Interviewer: The target is a PaaI family thioesterase from an Acidobacteriota bacterium: MPTPTQQHLEKCREREHPGCVACSPGKIPGLGLEFAVCDDGGVQAAFQCARIYQGYPGLLHGGVSSMLLDAAMANCLFAHDISALTARMILRYQLPVEIDQAATVRAWLREYEPPLYVLEAELEQNGRVLVRASGKFIDREQ

The starting binder is an antibody Fv, with a heavy chain (HC) and a light chain (LC), each numbered sequentially: VH: EVQLQESGPSLVKPSQTLSLTCSVTGDSITFGQVSWIRKFPGNKLEYMGYILQNGRTYYHPSLKSRISITRDTSKNQYYLQLNSVTTEDTATYYCARQFNGYWGQGTSVTVSS VL: DIVLTQSPATLSVTPGDSVSLSCRASQSVDDDLHWYQQKSHESPRLLIKYASIRHSGIPSRFSGSGSGTDFTLSINSVETEDFGMYFCQQRLDDPETFGGGTKLEIK

Predicted complex (target, then binder):
Amino acid sequence: MPTPTQQHLEKCREREHPGCVACSPGKIPGLGLEFAVCDDGGVQAAFQCARIYQGYPGLLHGGVSSMLLDAAMANCLFAHDISALTARMILRYQLPVEIDQAATVRAWLREYEPPLYVLEAELEQNGRVLVRASGKFIDREQ
Amino acid sequence: EVQLQESGPSLVKPSQTLSLTCSVTGDSITFGQVSWIRKFPGNKLEYMGYILQNGRTYYHPSLKSRISITRDTSKNQYYLQLNSVTTEDTATYYCARQFNGYWGQGTSVTVSS
Amino acid sequence: DIVLTQSPATLSVTPGDSVSLSCRASQSVDDDLHWYQQKSHESPRLLIKYASIRHSGIPSRFSGSGSGTDFTLSINSVETEDFGMYFCQQRLDDPETFGGGTKLEIK
Repeated sequence: MPTPTQQHLEKCREREHPGCVACSPGKIPGLGLEFAVCDDGGVQAAFQCARIYQGYPGLLHGGVSSMLLDAAMANCLFAHDISALTARMILRYQLPVEIDQAATVRAWLREYEPPLYVLEAELEQNGRVLVRASGKFIDREQ
Repeated sequence: EVQLQESGPSLVKPSQTLSLTCSVTGDSITFGQVSWIRKFPGNKLEYMGYILQNGRTYYHPSLKSRISITRDTSKNQYYLQLNSVTTEDTATYYCARQFNGYWGQGTSVTVSS
Repeated sequence: DIVLTQSPATLSVTPGDSVSLSCRASQSVDDDLHWYQQKSHESPRLLIKYASIRHSGIPSRFSGSGSGTDFTLSINSVETEDFGMYFCQQRLDDPETFGGGTKLEIK
């Protein structure tokens, strides 16, 4: 398993996601996520839950939550120099995510066995986990 | 190649604490994870819990009051601690990275007076 | 807890026979159903992951099929080293659970 590094993440993201709606700030208007590799090998990013992303009044759209979590898991794979496609994602919406506040999205590798990978992710606000995800990913290239 | 090996006492008295070590070779555990599984007499397998690379743990609900799973990355080891054991805890204990198919050889533990 | 029911409990066959082992889940586990072989005094050996994906180094006579609640492990032309216990495991929902096993024995 390649060691997860910020250098791997940035290089792999630029190669694989040059125009990503979630994680290509400065290239395309979108969520503006900038992921950092943590000491434990997971990744995280801050996200400002601006009003333009609301679903129900005052609440972040559930689809935006799913994009944050998918992007976190994909960027965790980039940190390991892995290019993979989402094959399955399971979300558990435990509590509503509030607008006009920052949120943190985190992801980490659960299972590593090329060409298959399992990742987990969480969306947190004010120290509470609000949405959880599990994702199965399959290698994009040979 | 990654290898896992369980070690610890083969006999523990009731009410004592069972402490087992899983030693990992061939890879650093800094970014890894492990599960603990036990097999009772009669070939029943029970999933006990896991620890992830970020230190998060999951414990089977029936064990959550007595179980602790920890690690020491500097020694490349995982640990299982099971408190207040009874004869019903007699089993072969395995550490594993199940998805990769890496299982230790197992260590047989008998709980008896 | 998701209960996995394996059948038959024991299957007696002659080497060269082809066999199918069943695992039924009490609720859908999608494709998160995995098969292990365990011989006496050995650790479990991963055979099939995610219902149908053969683990590295596993002979092609082993194959898996199914999704949801009904799963099958097939062994085409059983060899003498194949006798032993076979377990299914689900990993979709916590706690992860195992089936009670099928013993494959010589007739």

What is the site like?

Designer: It is mostly strands, centred on target residues Trp108 to Glu113. Acidic Glu111, Glu113, Glu120 and Glu122 mix with basic Arg88, Arg92, Arg110 and Lys136, beside hydrophobic Leu116 and Val118. Asp40 and the target's N-terminus lie at one edge. Every structure and effect here is computed, with nothing measured in a lab.

Interviewer: What does the first round, HC Gln33Ala in CDR-H1, do?

Designer: The modelled interface improves, making this the running best. Glutamine lay against target Arg110 and hydrogen bonded to it. Alanine instead makes a backbone-to-backbone hydrogen bond with that residue, while HC Phe99 gains contact with target Tyr112. Removing the long side chain probably lets the loop settle against the strand.

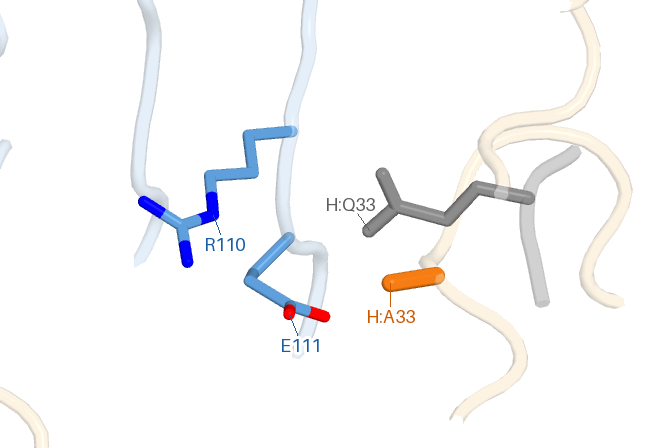
HC Gln33Ala beside target Arg110 and Glu111, with the old side chain gray, the new one orange and target residues blue. Each close-up shows one of several predicted models, with close polar atoms joined by dashes; the description keeps to bonds found in a majority of the models.

Interviewer: Next, LC Asp30Ser + Asp31Leu + Asp32Asn + Ile53Leu?

Designer: That is predicted to diminish binding greatly, and no reliable pose emerges. All three CDR-L1 aspartates formed salt bridges with target Arg88, and Asp31 also reached target Lys136; Ile53 only grazed target Leu116. Neutralising the acidic cluster is the likely cause, though no mutation is isolated.

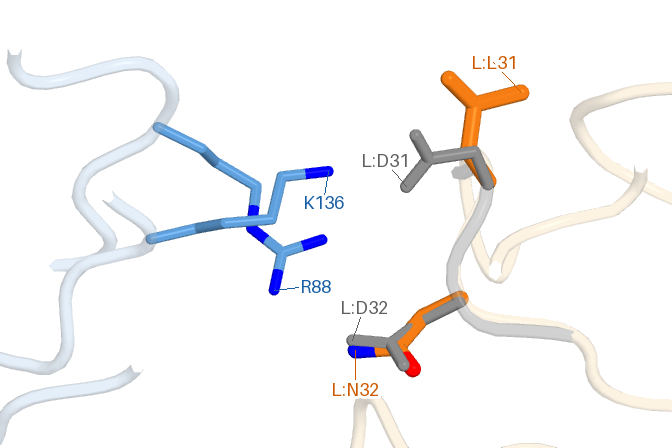
LC Asp31Leu + Asp32Asn, overlaid on the earlier pose, with target Arg88 and Lys136.

Interviewer: And HC Ala33Glu + Asn54Glu + Arg56Asn + Asn100Met?

Designer: The modelled interface deteriorates sharply, again without a trustworthy pose. Arg56 had paired with target Glu122, and Asn100 had hydrogen bonded to target Tyr112 and Glu113. The variant also restores a long side chain at 33 and puts an acid where Asn54 touched target Asp40. Any of these could contribute.

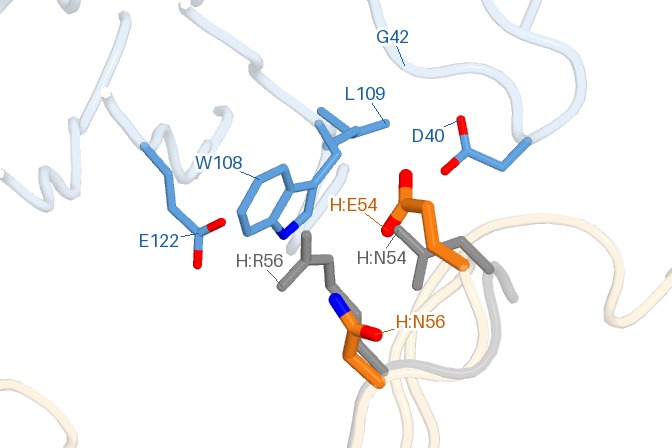
HC Asn54Glu + Arg56Asn, overlaid on the earlier pose, with target Asp40, Trp108, Leu109 and Glu122.

Interviewer: What about HC Asn54Gly + LC His55Gln?

Designer: The pair is predicted to diminish binding, so it is dropped. Glycine in CDR-H2 gives up most of the contact with target Asp40, and the CDR-L2 glutamine only brushes target Glu113. HC Phe31 and Phe99 also lose contact with target Leu109 and Tyr112, respectively. I can't separate the two mutations' effects.

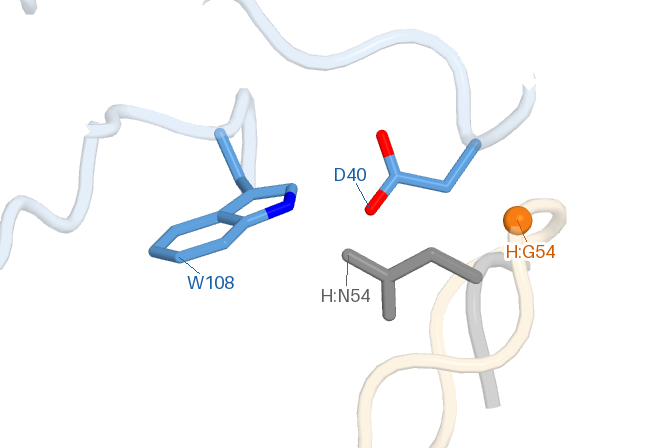
HC Asn54Gly with target Asp40 and Trp108.

Interviewer: HC Phe31Tyr alone, in CDR-H1?

Designer: The modelled interface holds about level, and the running best stays. Phenylalanine rested against target Met1, Pro4, His80 and Leu109, whereas tyrosine keeps only Met1. This edge of the site seems tolerant of how the ring sits.

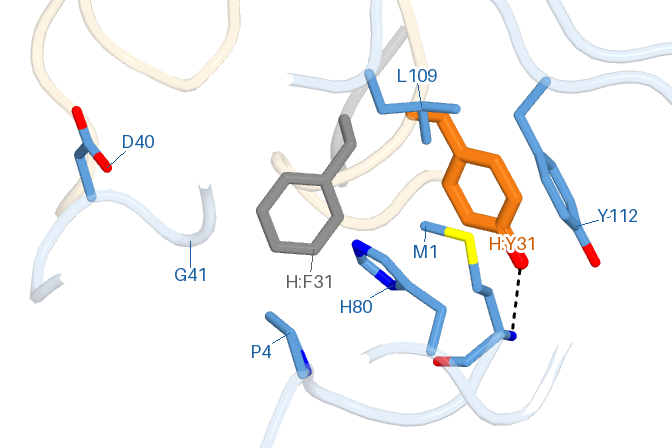
HC Phe31Tyr with target residues including Met1, Pro4, His80 and Leu109.

Interviewer: Now HC Phe31Tyr + Val34Leu with LC Leu33Val + His55Gln?

Designer: Here the modelled interface improves, and all four carry forward. Tyrosine retains the phenylalanine's contacts this time. HC Leu34 and LC Val33, like their predecessors, make no lasting target contact, LC Gln55 skims target Glu113, and HC Asn100 loses its hydrogen bond to that glutamate. The contacts don't explain the gain; altered packing beneath the loops is one possibility.

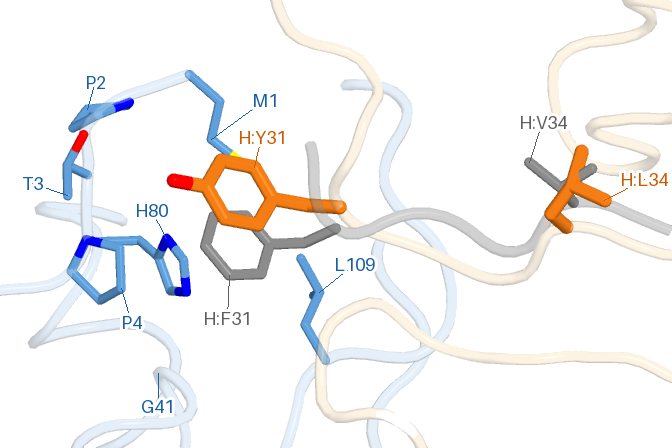
HC Phe31Tyr + Val34Leu with target residues including Met1, Pro4, His80 and Leu109.

Interviewer: How does HC Arg56Phe, in CDR-H2, fare?

Designer: It is predicted to diminish binding severely, leaving no dependable pose. Arginine both lay against target Trp108 and formed a salt bridge with target Glu122. Phenylalanine could offer packing but no charge, which suggests that the position needs arginine's positive tip and reach.

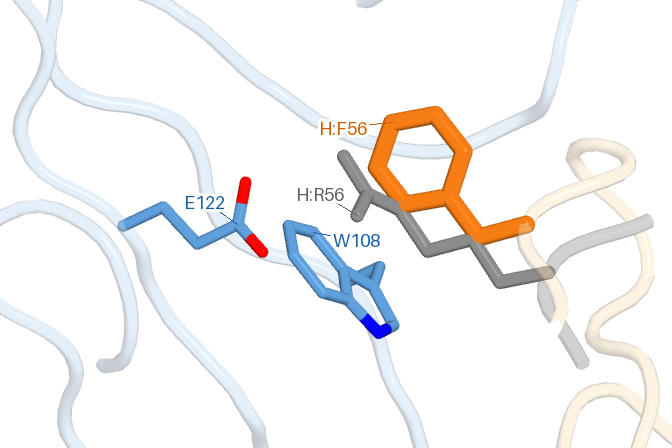
HC Arg56Phe with target Trp108 and Glu122.

Interviewer: And HC Gly55Ser + Gln98Leu?

Designer: Together they are predicted to boost binding, giving a new running best. Neither position, in CDR-H2 and CDR-H3 respectively, steadily touches the target before or after. However, HC Asn100 and LC Gln55 now both hydrogen bond to target Glu113. I infer an indirect effect on loop shape, without crediting either mutation alone.

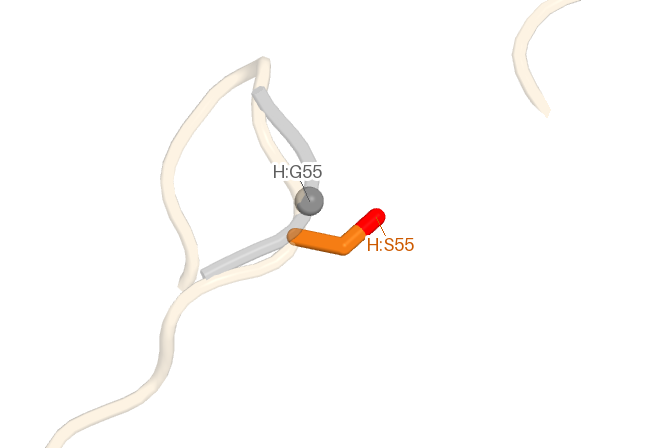
HC Gly55Ser, with no target residue near enough to draw.

Interviewer: What does HC Asn54Gly do by itself?

Designer: The modelled interface improves, and the glycine is kept. Position 54 largely lets go of target Asp40, but HC Gln53 takes up that contact and hydrogen bonds to the backbone of target Leu109. HC Arg56 adds a salt bridge with target Glu120, although LC Glu96 loses one with target Arg110. Glycine may let CDR-H2 turn more comfortably. It belonged to an unfavorable pair earlier, so its value apparently depends on context, perhaps the new HC Ser55 next door.

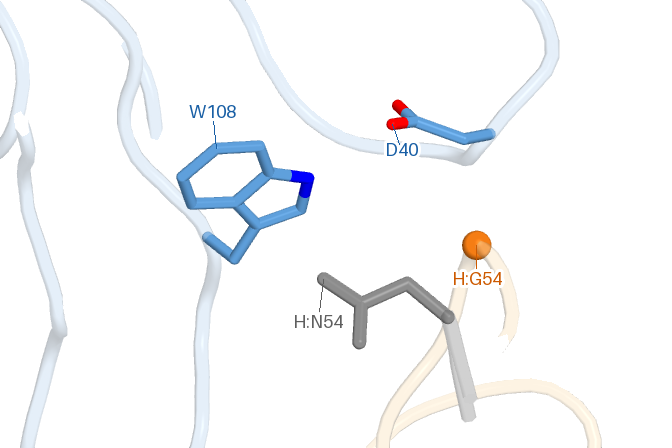
HC Asn54Gly beside target Asp40 and Trp108.

Interviewer: Then HC Asn100Met, in CDR-H3?

Designer: The modelled interface deteriorates badly. Asparagine hydrogen bonded to the backbone of target Tyr112, while methionine hardly reaches Tyr112 or Glu113. The HC Arg56 link to target Glu120 and the LC Gln55 link to target Glu113 also vanish. A short polar amide seems to suit this exposed backbone better than a long nonpolar chain.

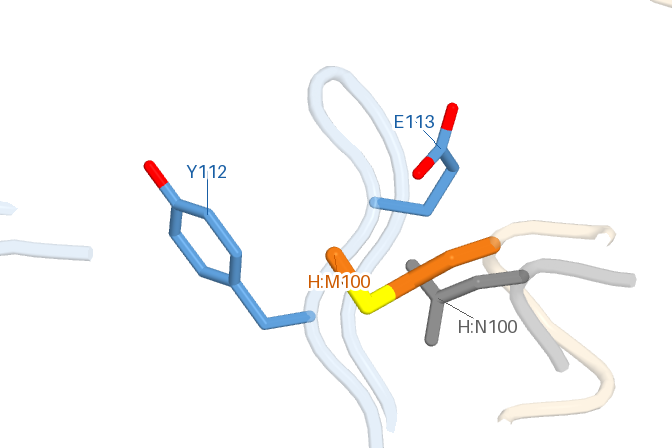
HC Asn100Met with target Tyr112 and Glu113.

Interviewer: What of HC Ala33Gly + Leu52Phe + Phe99Trp with LC Gln55Phe?

Designer: The set is predicted to diminish binding substantially. HC Gly33 loses the backbone bond to target Arg110, and LC Phe55 cannot hydrogen bond to target Glu113. HC Trp99 bonds to target Glu111 but abandons Tyr112, Leu116 and Val118. HC Phe52 extends from target Arg110 to Trp108 and Glu120, yet the added contacts apparently don't offset the losses.

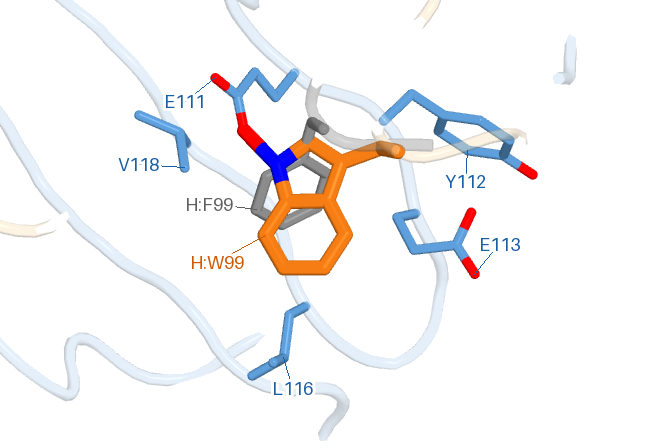
HC Phe99Trp with target Glu111, Tyr112, Glu113, Leu116 and Val118.

Interviewer: HC Tyr50His + LC Arg91Tyr?

Designer: The modelled interface deteriorates markedly. Tyr50, in CDR-H2, lay against target Arg110 and hydrogen bonded to target Glu120; the shorter histidine just grazes Arg110. In CDR-L3, replacing Arg91 removes a like-charge approach to Arg110, but also a salt bridge with target Glu111. Losing both glutamate partners probably outweighs that relief.

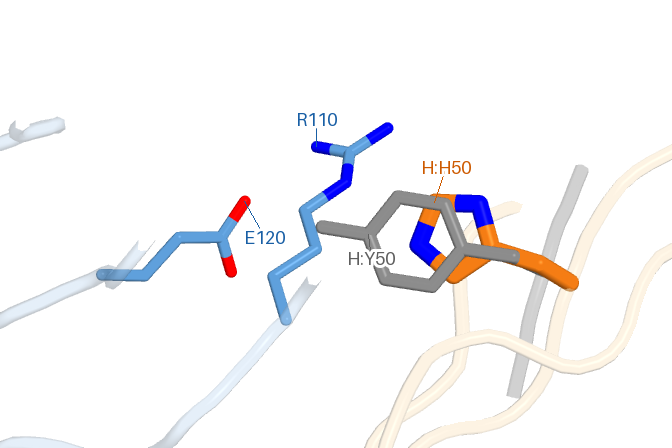
HC Tyr50His with target Arg110 and Glu120.

Interviewer: How about HC Phe99Glu + LC Asp31Ser?

Designer: They are predicted to diminish binding heavily. Phe99, in CDR-H3, covered target Glu111 through Glu113, plus Leu116 and Val118. Glutamate leaves the hydrophobic residues and brings negative charge close to Glu111. Ser31 gives up salt bridges with target Arg88 and Lys136, though LC Asp32 picks up Lys136. Both mutations look chemically mismatched.

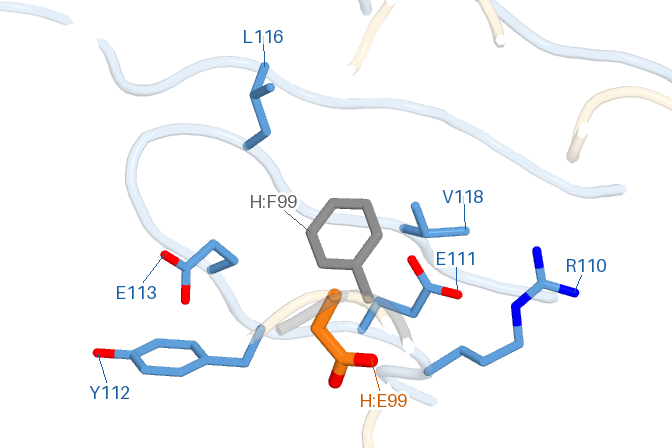
HC Phe99Glu with target Arg110 through Glu113, Leu116 and Val118.

Interviewer: And HC Gln53Arg + LC Tyr50Glu?

Designer: The modelled interface deteriorates by a wide margin. Arg53 stays against target Asp40 and reaches Pro4 and Gly41, but loses Trp108 and the Leu109 backbone bond. Glu50, in CDR-L2, gains a salt bridge with target Lys136 while giving up the tyrosine's contact with Leu116. Complementary charge seems insufficient to replace a close fit here.

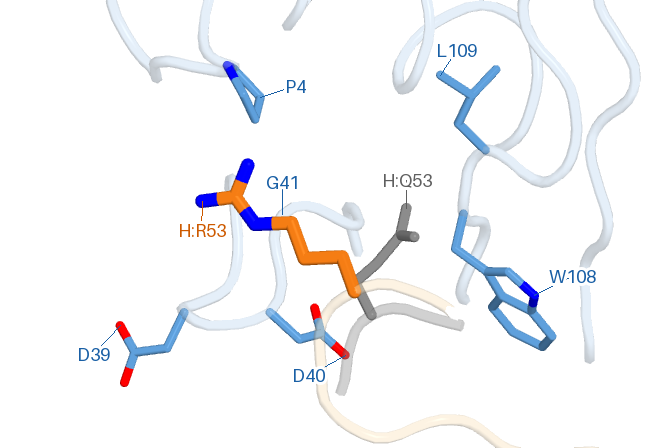
HC Gln53Arg with target residues including Pro4, Asp40, Trp108 and Leu109.

Interviewer: What happens with HC Leu52Thr, in CDR-H2?

Designer: Predicted binding diminishes steeply. Leucine rested against target Arg110, whereas threonine hydrogen bonds to the backbone of target Leu109. Meanwhile HC Gln53 leaves target Asp40, and HC Arg56 loses target Glu120. Leucine's particular shape may hold the loop in position, which the new hydrogen bond does not make up for.

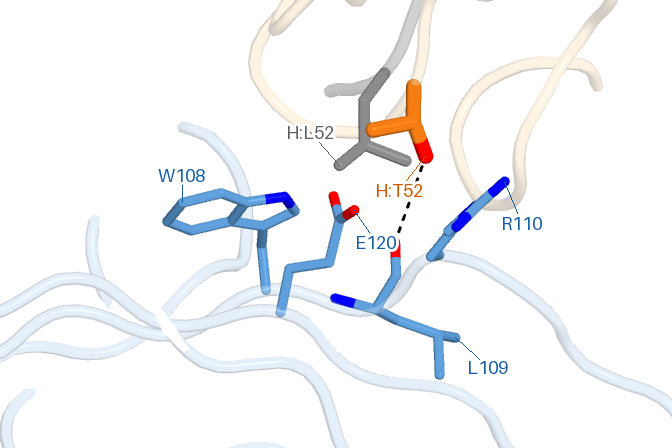
HC Leu52Thr with target Trp108, Leu109, Arg110 and Glu120.

Interviewer: HC Gln53Ile + LC Tyr50Trp?

Designer: The modelled interface deteriorates considerably. Trp50 keeps target Leu116 and Lys136 and adds Val118. Ile53, however, scarcely meets target Asp40 and loses both Trp108 and the Leu109 backbone bond. Losing the glutamine is a plausible cause, but the bulkier ring could also disturb the fit.

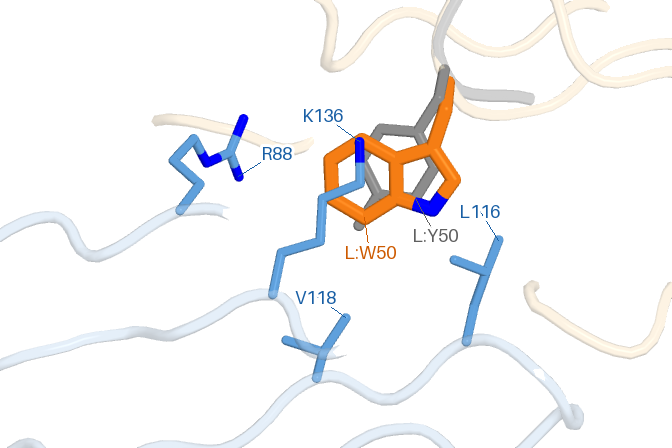
LC Tyr50Trp with target Arg88, Leu116, Val118 and Lys136.

Interviewer: And HC Leu52Val + Arg56Ser?

Designer: This pair is predicted to diminish binding greatly. Valine shifts from target Arg110 to Trp108, and serine makes no steady contact, forfeiting salt bridges with target Glu120 and Glu122. HC Gln53 also loses its backbone bond to target Leu109. That agrees with the earlier single mutations at both positions.

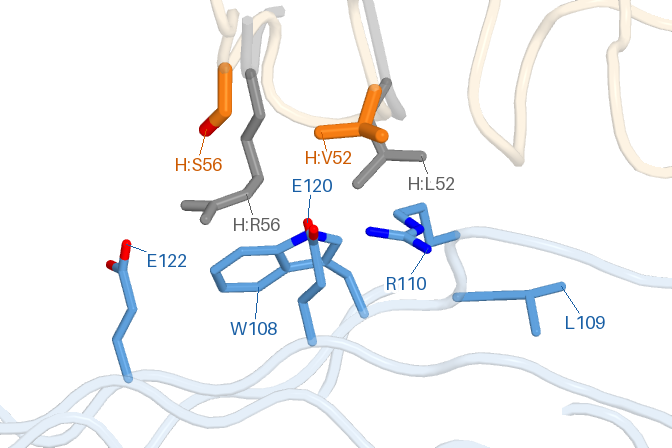
HC Leu52Val + Arg56Ser with target Trp108, Leu109, Arg110, Glu120 and Glu122.

Interviewer: Which design comes out best overall?

Designer: The one carrying HC Phe31Tyr + Gln33Ala + Val34Leu + Asn54Gly + Gly55Ser + Gln98Leu and LC Leu33Val + His55Gln. Its modelled interface is confident and greatly improved over the start: VH: EVQLQESGPSLVKPSQTLSLTCSVTGDSITYGALSWIRKFPGNKLEYMGYILQGSRTYYHPSLKSRISITRDTSKNQYYLQLNSVTTEDTATYYCARLFNGYWGQGTSVTVSS VL: DIVLTQSPATLSVTPGDSVSLSCRASQSVDDDVHWYQQKSHESPRLLIKYASIRQSGIPSRFSGSGSGTDFTLSINSVETEDFGMYFCQQRLDDPETFGGGTKLEIK

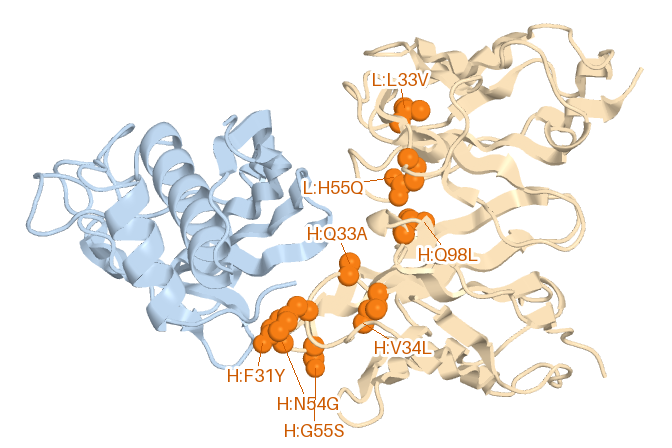
The final complex, with the target pale blue, the binder pale orange and side chains that differ from the start as orange spheres.

Interviewer: So what does this target want from a binder?

Designer: The predictions favor a close fit along the target strand from Leu109 to Tyr112, with HC Gln53, Ala33 and Asn100 hydrogen bonding to its backbone. That means short or small residues at 33 and 100, and, in this setting, glycine at HC 54. HC Leu52 and Tyr50 cover target Arg110, while HC Phe99 and LC Tyr50 supply aromatic rings near target Leu116.

They also favor matched charges: HC Arg56 for target Glu120 and Glu122, LC Arg91 for Glu111, and the LC aspartates at 30 to 32 for Arg88 and Lys136, with polar LC Gln55 beside Glu113. Single mutations support HC Leu52, Arg56 and Asn100 most directly, whereas the light chain preferences rest on combinations.

Avoid stripping those charges, placing an acid near target Glu111, or trading established backbone bonds and packing for one new contact. HC 31 accepts phenylalanine or tyrosine, and positions just outside the interface are worth varying.